# Designing an antibody Fv against a PqqD family chaperone

The target was a bacterial HPr-rel-A system PqqD family peptide chaperone, possibly a single domain of it: MKINPNLAINDTGFAFDPMTGHSYTLNSVALEIVQRLKQGQTEEEIATGLADEFDADPVIILKDLLDFIEILRNYELLEHE

The starting Fv, numbered sequentially along each chain, was: VH: QVQLVQSGAEVKKPGSSVKVSCKASGGTISLFQISWVRQAPGQGLEWMGWIFPIFGKTNYAQKFQGRVIITADESSNTAYMELNSLKSEDTAVYYCAKPQELITIGFRKKHASFSNIWGQGTMVTVSS VL: DIVLTQTPLSLPVSLGDQASISCRSSQSVVFPGGETYLHWYLQKPGQSPKLLIYKVSNRFSGVPDRFSGSGSGTDFTLKISRVEAEDLGVYFCSQRARGGASTFGAGTKLELK

Computed backbone of the complex, before any changes:
């Protein structure tokens, strides 16, 4: 699973897809998830890292992460396979 | 409260160039996707292109490709549209605009907002 | 390129009339989330355009409920249920293409008979 390679993202969470012309704002957690996906981390690795950050159950975080990934897919922010 | 204030009217001869400015207040120009749209007298609106300065990206309508240059200067908080090789049919009011379709995506939420911010317009008259 | 065809180009009315303006797109463009970025603007003389309806049917902040938008695919309509003097001017539809380009209709002048 990879982020759309055409998506431009800056350090503060602004993102832009030149193919659709859409602009996005990612909050700090969303930006972190997107950056970890770009680095090639798995959903499980990301969920573990977030669960440590939130002091929360990794299983619950993984569920929320998969929901977030579906939002990214619906906005075409993921690379098509 | 973002505002866009444009430079004043200009009268130009055919073959010359014009550079219209668009100064932002209440926000940082480099974070804006600024579009340029023109309107000939008695006619409709015509999109010319946009710039998104923080990403260094521009997009020009094919009709204007090669004649239009859209730039931004972060230090003056100002975007510019330069149109070269002017013709009489380039006589128009030129607008800068921030027609914002901003989608905020958080970890557990998403939100879309819509805004409508236009400069006051700059009349450019091209006459022989 | 997307072409937007508005009809009619001129719409003479009396105050209190219902008015209906059509915008037909040469292509159906659907964006992420199933959205169509078809917007309606009103431009009064000497002013920049003002947004009335965004994404087919959503009234922008401060727009009276006598304005409504509808449509899908390639066929879109703006309706004014009871025209008031402040509604006179030129109405434009606009559609955003992929790649961020925008297209505008030629406009419909709403004017008194």
């Amino acid at each position: 699973m990879k982020i759309n390679p055409n998506l431009a993202i800056n350090d503060t969470g602004f993102a832009f897809d030149p193919m659709t012309g859409h602009s996005y704002t990612l909050n700090s957690v969303a930006l972190e998830i997107v950056q970890r996906l770009k680095q090639g981390q798995t959903e499980e690795e990301i969920a573990t890292g977030l669960a440590d950050e939130f002091d929360a159950d990794p299983v619950i975080i993984l569920k929320d992460l998969l929901d977030f990934i579906e939002i990214l897919r619906n906005y075409e922010l993921l690379e098509h396979e | 409260q973002v505002q866009l204030v444009q430079s004043g009217a200009e009268v130009k001869k055919p073959g010359s160039s014009v550079k219209v400015s668009c100064k932002a207040s209440g926000g940082t120009i480099s974070l804006f996707q600024i579009s340029w749209v023109r309107q000939a007298p008695g006619q409709g609106l015509e999109w010319m292109g946009w710039i998104f300065p923080i990403f260094g990206k521009t997009n020009y309508a094919q009709k204007f490709q090669g004649r239009v240059i859209i730039t931004a200067d972060e230090s003056s908080n100002t975007a510019y549209m330069e149109l070269n090789s002017l013709k009489s049919e380039d006589t128009a009011v030129y607008y800068c605009a921030k027609p914002q379709e901003l989608i905020t995506i958080g970890f557990r939420k998403k939100h879309a907002s819509f805004s409508n911010i236009w400069g006051q317009g700059t009349m450019v008259t091209v006459s022989s | 390129d997307i072409v937007l065809t508005q009809t009619p180009l001129s719409l003479p009315v009396s105050l209190g009339d219902q008015a209906s303006i059509s915008c037909r797109s040469s292509q159906s463009v659907v964006f992420p989330g199933g959205e169509t970025y078809l917007h309606w603007y009103l431009q009064k003389p000497g002013q920049s355009p003002k947004l009335l309806i965004y994404k087919v049917s959503n009234r922008f902040s401060g727009v009276p409920d006598r304005f409504s938008g509808s449509g899908s695919g390639t066929d879109f309509t703006l309706k004014i249920s009871r025209v008031e003097a402040e509604d006179l001017g030129v109405y434009f539809c606009s559609q955003r293409a992929r790649g961020g380009a925008s297209t505008f209709g030629a406009g419909t002048k709403l004017e008194l008979k």

All structures and effects on binding here are a model's best estimates, not measurements.

## CDR-H3 and the target's Tyr24 region

The first design carried heavy-chain Ile105→Arg. The isoleucine lay against target Tyr24, Leu26, Phe68, Ile71 and Tyr75, with backbone hydrogen bonds to Thr25 and Asn27. The prediction was a worse binder than the parent, the best design so far. No reliable pose emerged, probably because this hydrophobic pocket could not accommodate a charge.

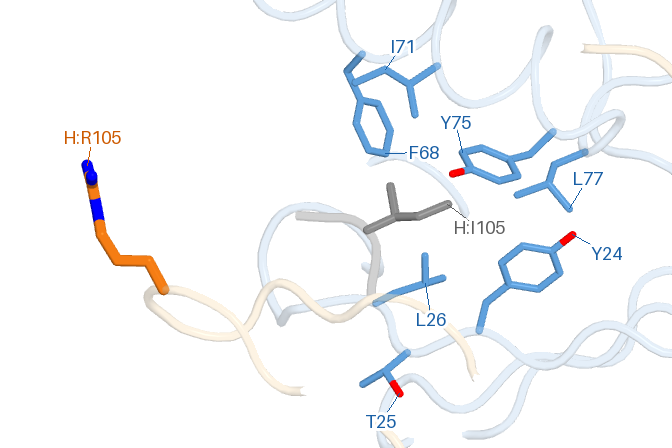
Heavy-chain Ile105→Arg overlaid on the parent's pose, with the old side chain gray, the new one orange, and target residues including Tyr24, Leu26 and Phe68 blue. These views use one predicted model apiece and draw its polar contacts as dashes; a bond that most other predictions lack is treated as absent in the text.

Heavy-chain Ile103→Phe replaced a residue that touched target Tyr24 and Tyr75 and made backbone hydrogen bonds with Ser23 and Thr25. The model suggested binding about as tight as the parent's, so the parent stayed. Phenylalanine kept those contacts and added target His22, but heavy-chain Lys110 lost target Tyr75. Gains and losses may have cancelled.

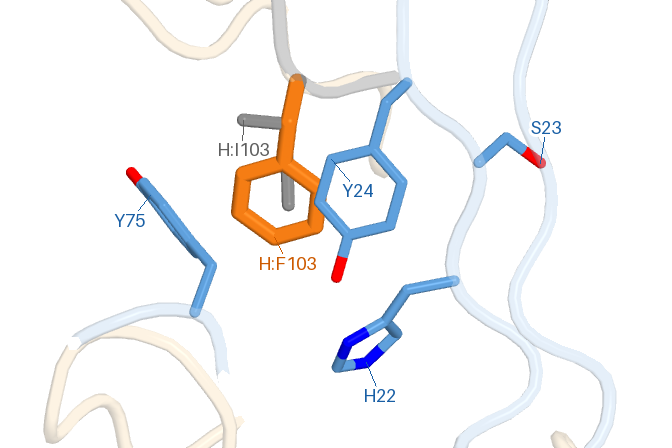
Heavy-chain Ile103→Phe with target His22, Tyr24 and Tyr75.

Heavy-chain Ile103→Gln put an amide beside the same target tyrosines. This design was predicted to underperform the parent and had no dependable pose. A polar group was presumably a poor partner for the rings.

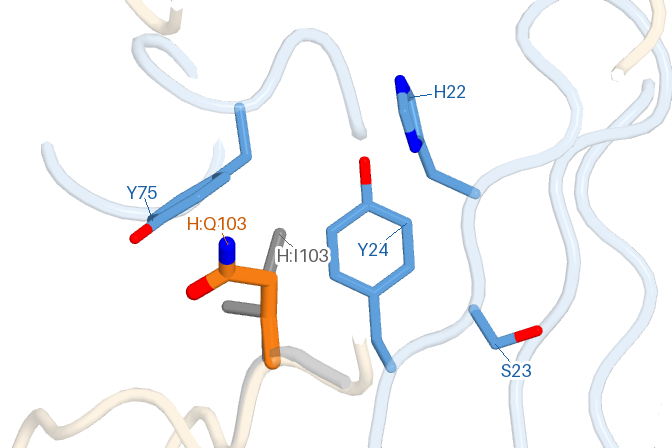
Heavy-chain Ile103→Gln with target Tyr24 and Tyr75.

Heavy-chain Ile103→Gly removed that side chain altogether. The computed result was a worse binder, again without a trustworthy pose. Together, the variants suggested that this position needed nonpolar bulk as well as its backbone hydrogen bonds.

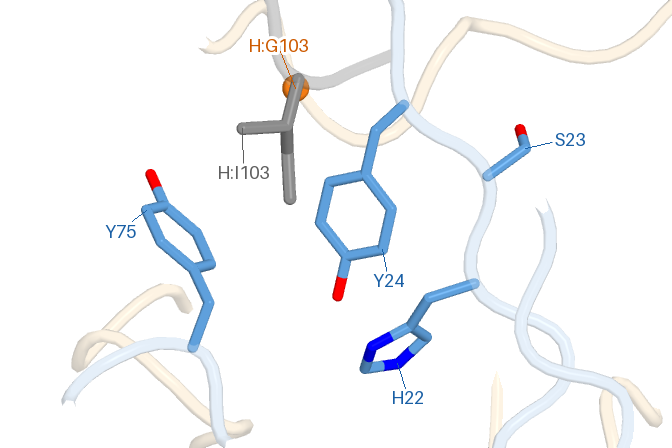
Heavy-chain Ile103→Gly with target Ser23, Tyr24 and Tyr75.

## Heavy-chain residues near the target's strands

Heavy-chain Gln33→Val changed a CDR-H1 residue that only grazed target Phe16, Gly21 and Ser23. Taken alone, the edit was expected to loosen binding. The model could not place the Fv with confidence, and the glutamine's faint contacts offered little explanation.

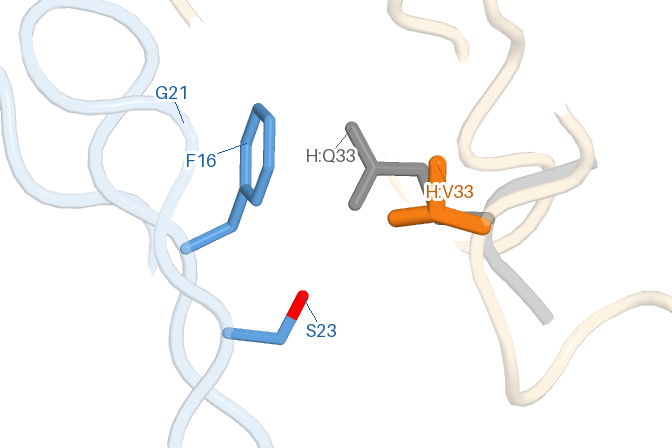
Heavy-chain Gln33→Val with target Phe16, Gly21 and Ser23.

Heavy-chain Thr104→Asp altered a CDR-H3 residue that brushed target Thr25. The design fell short of the parent in prediction and gave no reliable pose. A charge between heavy-chain Ile103 and Ile105 may have disturbed their backbone pairing with the target.

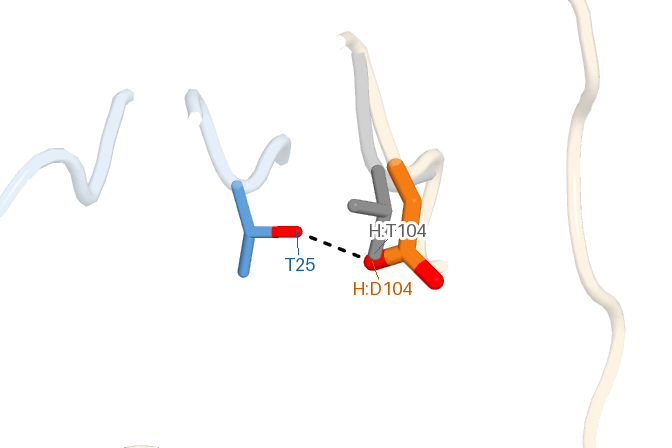
Heavy-chain Thr104→Asp with target Thr25.

Heavy-chain Gly106→Thr added a branched side chain where glycine skimmed target Asn27, Ala30 and Phe68. The forecast was a worse binder, and its pose was uncertain. The loop may have needed glycine's small size or backbone freedom.

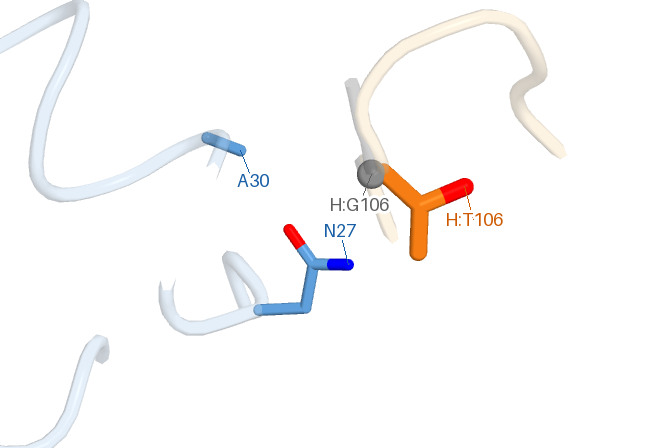
Heavy-chain Gly106→Thr with target Asn27 and Ala30.

## CDR-H2 and the target's Phe14 and Phe16

Heavy-chain Ile54→Leu reshaped a side chain that scarcely reached target Asn10. This variant was predicted to bind more tightly and became the parent. Leucine rested against target Phe14, probably because branching farther from the backbone brought its methyl groups to the ring.

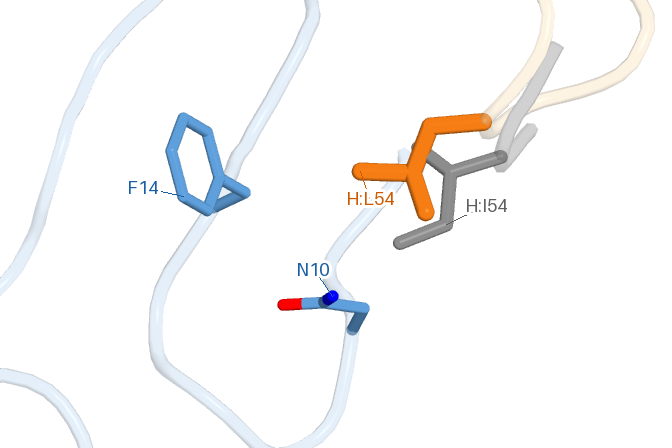
Heavy-chain Ile54→Leu with target Asn10 and Phe14.

Heavy-chain Lys57→Leu replaced a charged residue lying against target Phe16. The design outperformed the parent in the model, and the edit was carried forward. Leucine kept the contact, although heavy-chain Lys110 lost its hydrogen bond to target Tyr75. A wholly nonpolar side chain likely suited the aromatic surface better.

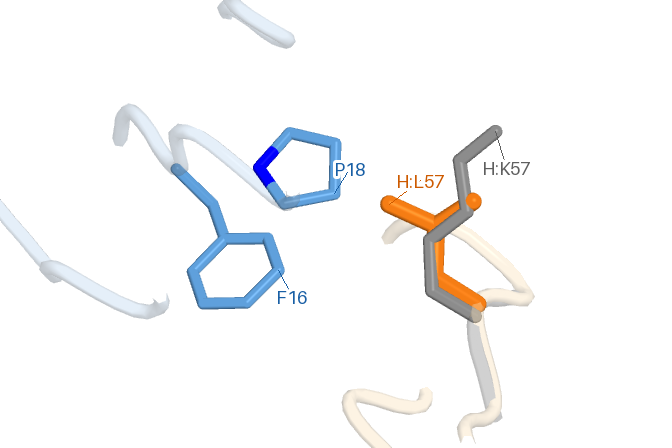
Heavy-chain Lys57→Leu with target Phe16 and Pro18.

## Heavy-chain contacts along the target's strands

Heavy-chain Gln33→Glu charged a residue that by now rested on target Phe16. The prediction was a far worse binder. Glutamate still touched Phe16, while elsewhere contacts with target Thr25 and Tyr75 were lost and one with Pro18 appeared. Like valine, glutamate could not donate a side-chain hydrogen bond, and partly burying its charge may have added to the cost.

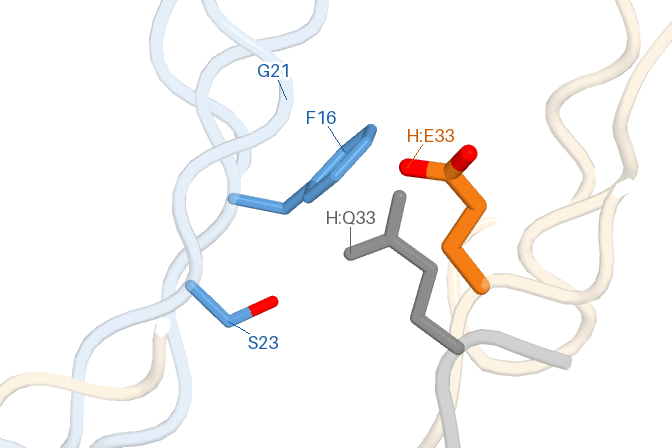
Heavy-chain Gln33→Glu with target Phe16, Gly21 and Ser23.

Heavy-chain Gly106→Ser tried a smaller side chain than threonine at the glycine that skimmed target Asn27, Ala30 and Phe68. Modelled binding was weaker than the parent's. Serine met Asn27, but neighboring heavy-chain Ile105 lost target Tyr75. Even a small addition apparently shifted the loop.

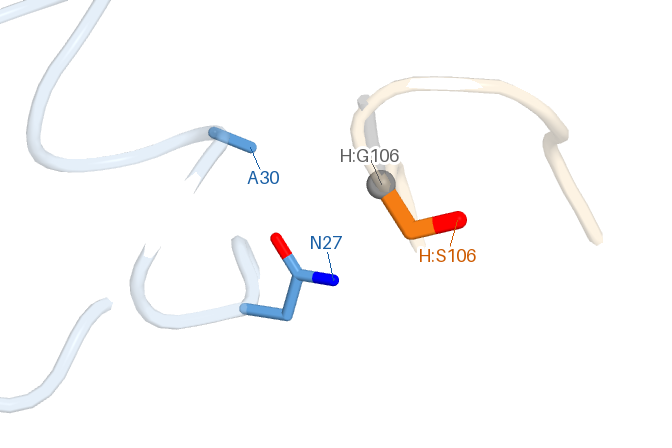
Heavy-chain Gly106→Ser with target Asn27 and Ala30.

Heavy-chain Phe55→His changed the CDR-H2 ring that covered target Ala8, Ile9, Asn10, Phe14, Ala15 and Phe16. The design was computed to trail the parent by a wide margin, with no credible pose. A smaller, more polar ring probably covered this largely hydrophobic patch poorly.

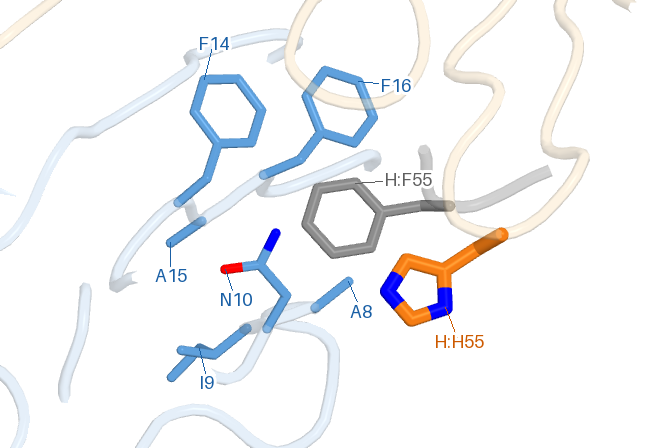
Heavy-chain Phe55→His with target Ala8, Ile9, Asn10, Phe14, Ala15 and Phe16.

## The light chain and the target's Thr20 loop

Light-chain Gly100→Thr enlarged a CDR-L3 residue at the fringe of target Thr20 and Gly21. The predicted result was little change in binding, and the edit was not kept. Threonine only grazed target Pro18. Elsewhere, a backbone hydrogen bond to target His22 formed and one to Ser23 disappeared, perhaps an even trade.

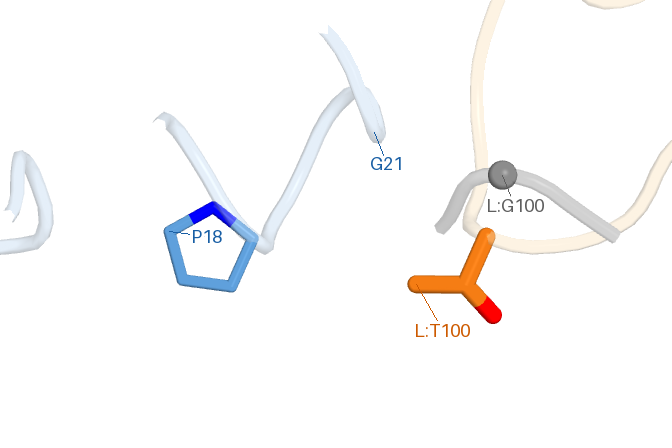
Light-chain Gly100→Thr with target Pro18 and Gly21.

Light-chain Phe31→Gly removed a CDR-L1 ring that sat against target Thr20 and His22. The variant was expected to bind more tightly and became the parent. Glycine barely reached target Glu76, and light-chain Pro32 lost its contact with that residue. However, hydrogen bonds formed from heavy-chain Gln33 to the target's Gly21 backbone, heavy-chain Lys110 to target Tyr75, and the light-chain Arg96 backbone to target His22. Removing the ring may have let the Fv settle closer.

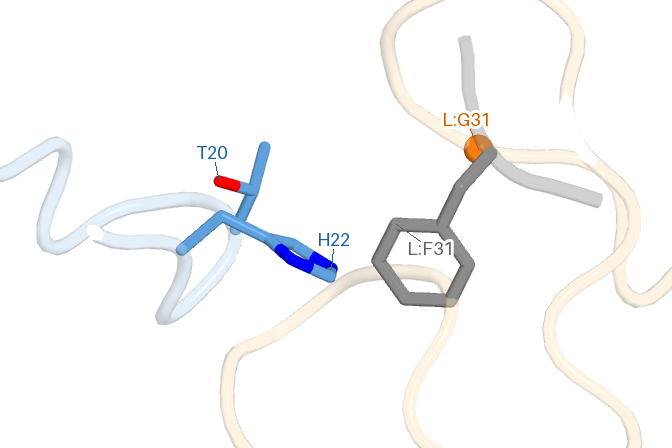
Light-chain Phe31→Gly with target Thr20 and His22.

## The target's Tyr75 helix and Phe14 strand

Heavy-chain Ile105→Leu swapped isomers in the pocket of target Tyr24, Leu26, Phe68 and Ile71. The design underperformed the parent in prediction. Leucine kept the backbone hydrogen bonds and gained Tyr75 but lost Phe68 and Ile71, while heavy-chain Phe107 lost target Ile61. The pocket seemed to select for shape as well as hydrophobicity.

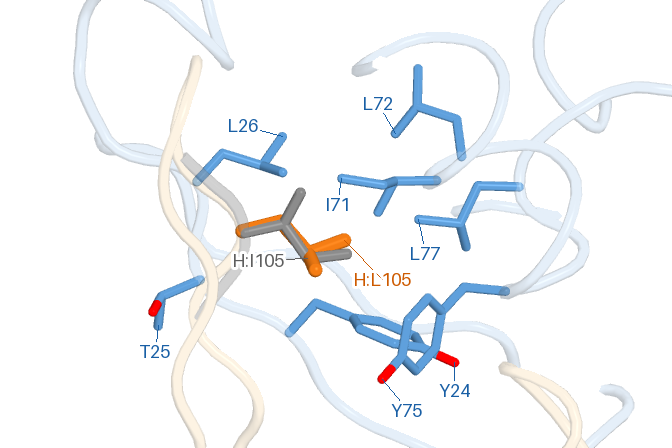
Heavy-chain Ile105→Leu with target Tyr24, Leu26, Ile71 and Tyr75.

Light-chain Gly33→Leu added bulk to a CDR-L1 residue whose backbone hydrogen-bonded to that of target Asn74. The computed outcome was a far worse binder, lacking any reliable pose. Such a close backbone approach probably left no room for leucine.

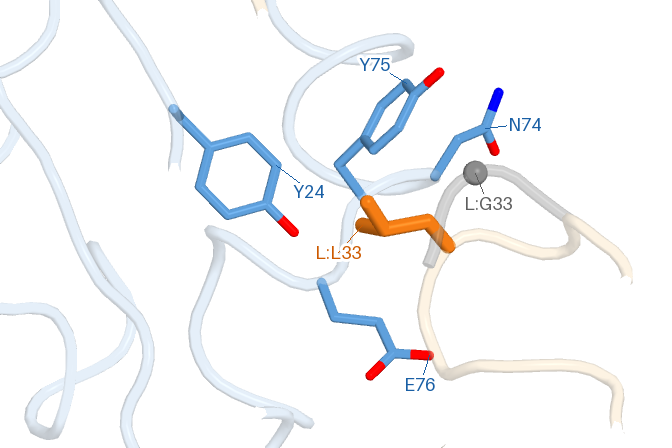
Light-chain Gly33→Leu overlaid on the parent's pose, with target Tyr24, Asn74, Tyr75 and Glu76.

Heavy-chain Leu54→Ala shortened the side chain resting on target Phe14. This variant was predicted to bind less tightly than the parent. Alanine made no lasting target contact, and the light-chain Ala97 backbone lost a hydrogen bond to target His22. As with isoleucine, failing to reach Phe14 was the likely drawback.

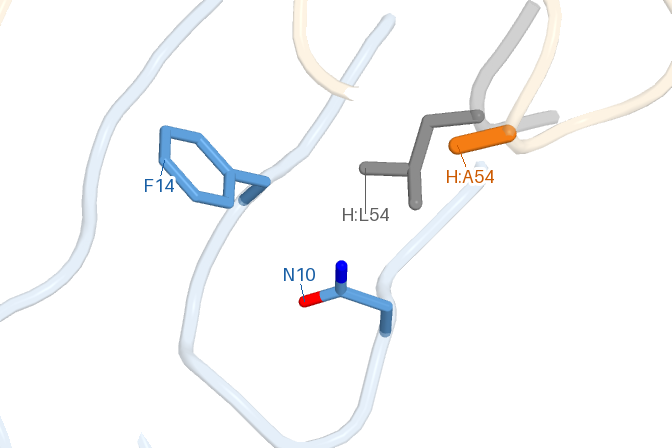
Heavy-chain Leu54→Ala with target Asn10 and Phe14.

## What this target wants from a binder

The best design combined heavy-chain Ile54→Leu/Lys57→Leu with light-chain Phe31→Gly. It was predicted to bind far better than the starting Fv, although its modelled interface was only moderately certain.

Its sequence was: VH: QVQLVQSGAEVKKPGSSVKVSCKASGGTISLFQISWVRQAPGQGLEWMGWIFPLFGLTNYAQKFQGRVIITADESSNTAYMELNSLKSEDTAVYYCAKPQELITIGFRKKHASFSNIWGQGTMVTVSS VL: DIVLTQTPLSLPVSLGDQASISCRSSQSVVGPGGETYLHWYLQKPGQSPKLLIYKVSNRFSGVPDRFSGSGSGTDFTLKISRVEAEDLGVYFCSQRARGGASTFGAGTKLELK

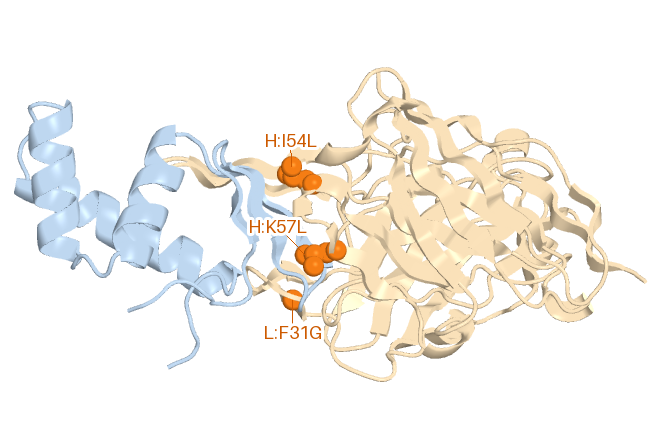
The final complex, with the target pale blue, the binder pale orange, and side chains that differ from the start as orange spheres.

The predictions favored nonpolar cover for the target's Phe14 and Phe16 surface, with leucine at heavy-chain 54 and 57 and phenylalanine at 55. In CDR-H3, they favored backbone pairing with target Thr25 and Asn27, isoleucine or phenylalanine at 103, and isoleucine in the pocket at 105. Heavy-chain Phe107 lay against the target's helices, and salt bridges joined heavy-chain Arg108 to target Asp64 and light-chain Arg98 to target Glu76, but these residues were never edited.

Close approaches appeared to need small residues or polar partners. The model preferred glycine at heavy-chain 106 and light-chain 31 and 33, and glutamine at heavy-chain 33, where it could hydrogen-bond to the target's Gly21 backbone. It disfavored charge at heavy-chain 33, 104 and 105, polar replacements at heavy-chain 55 and 103, and shortening the side chains at heavy-chain 54 and 103.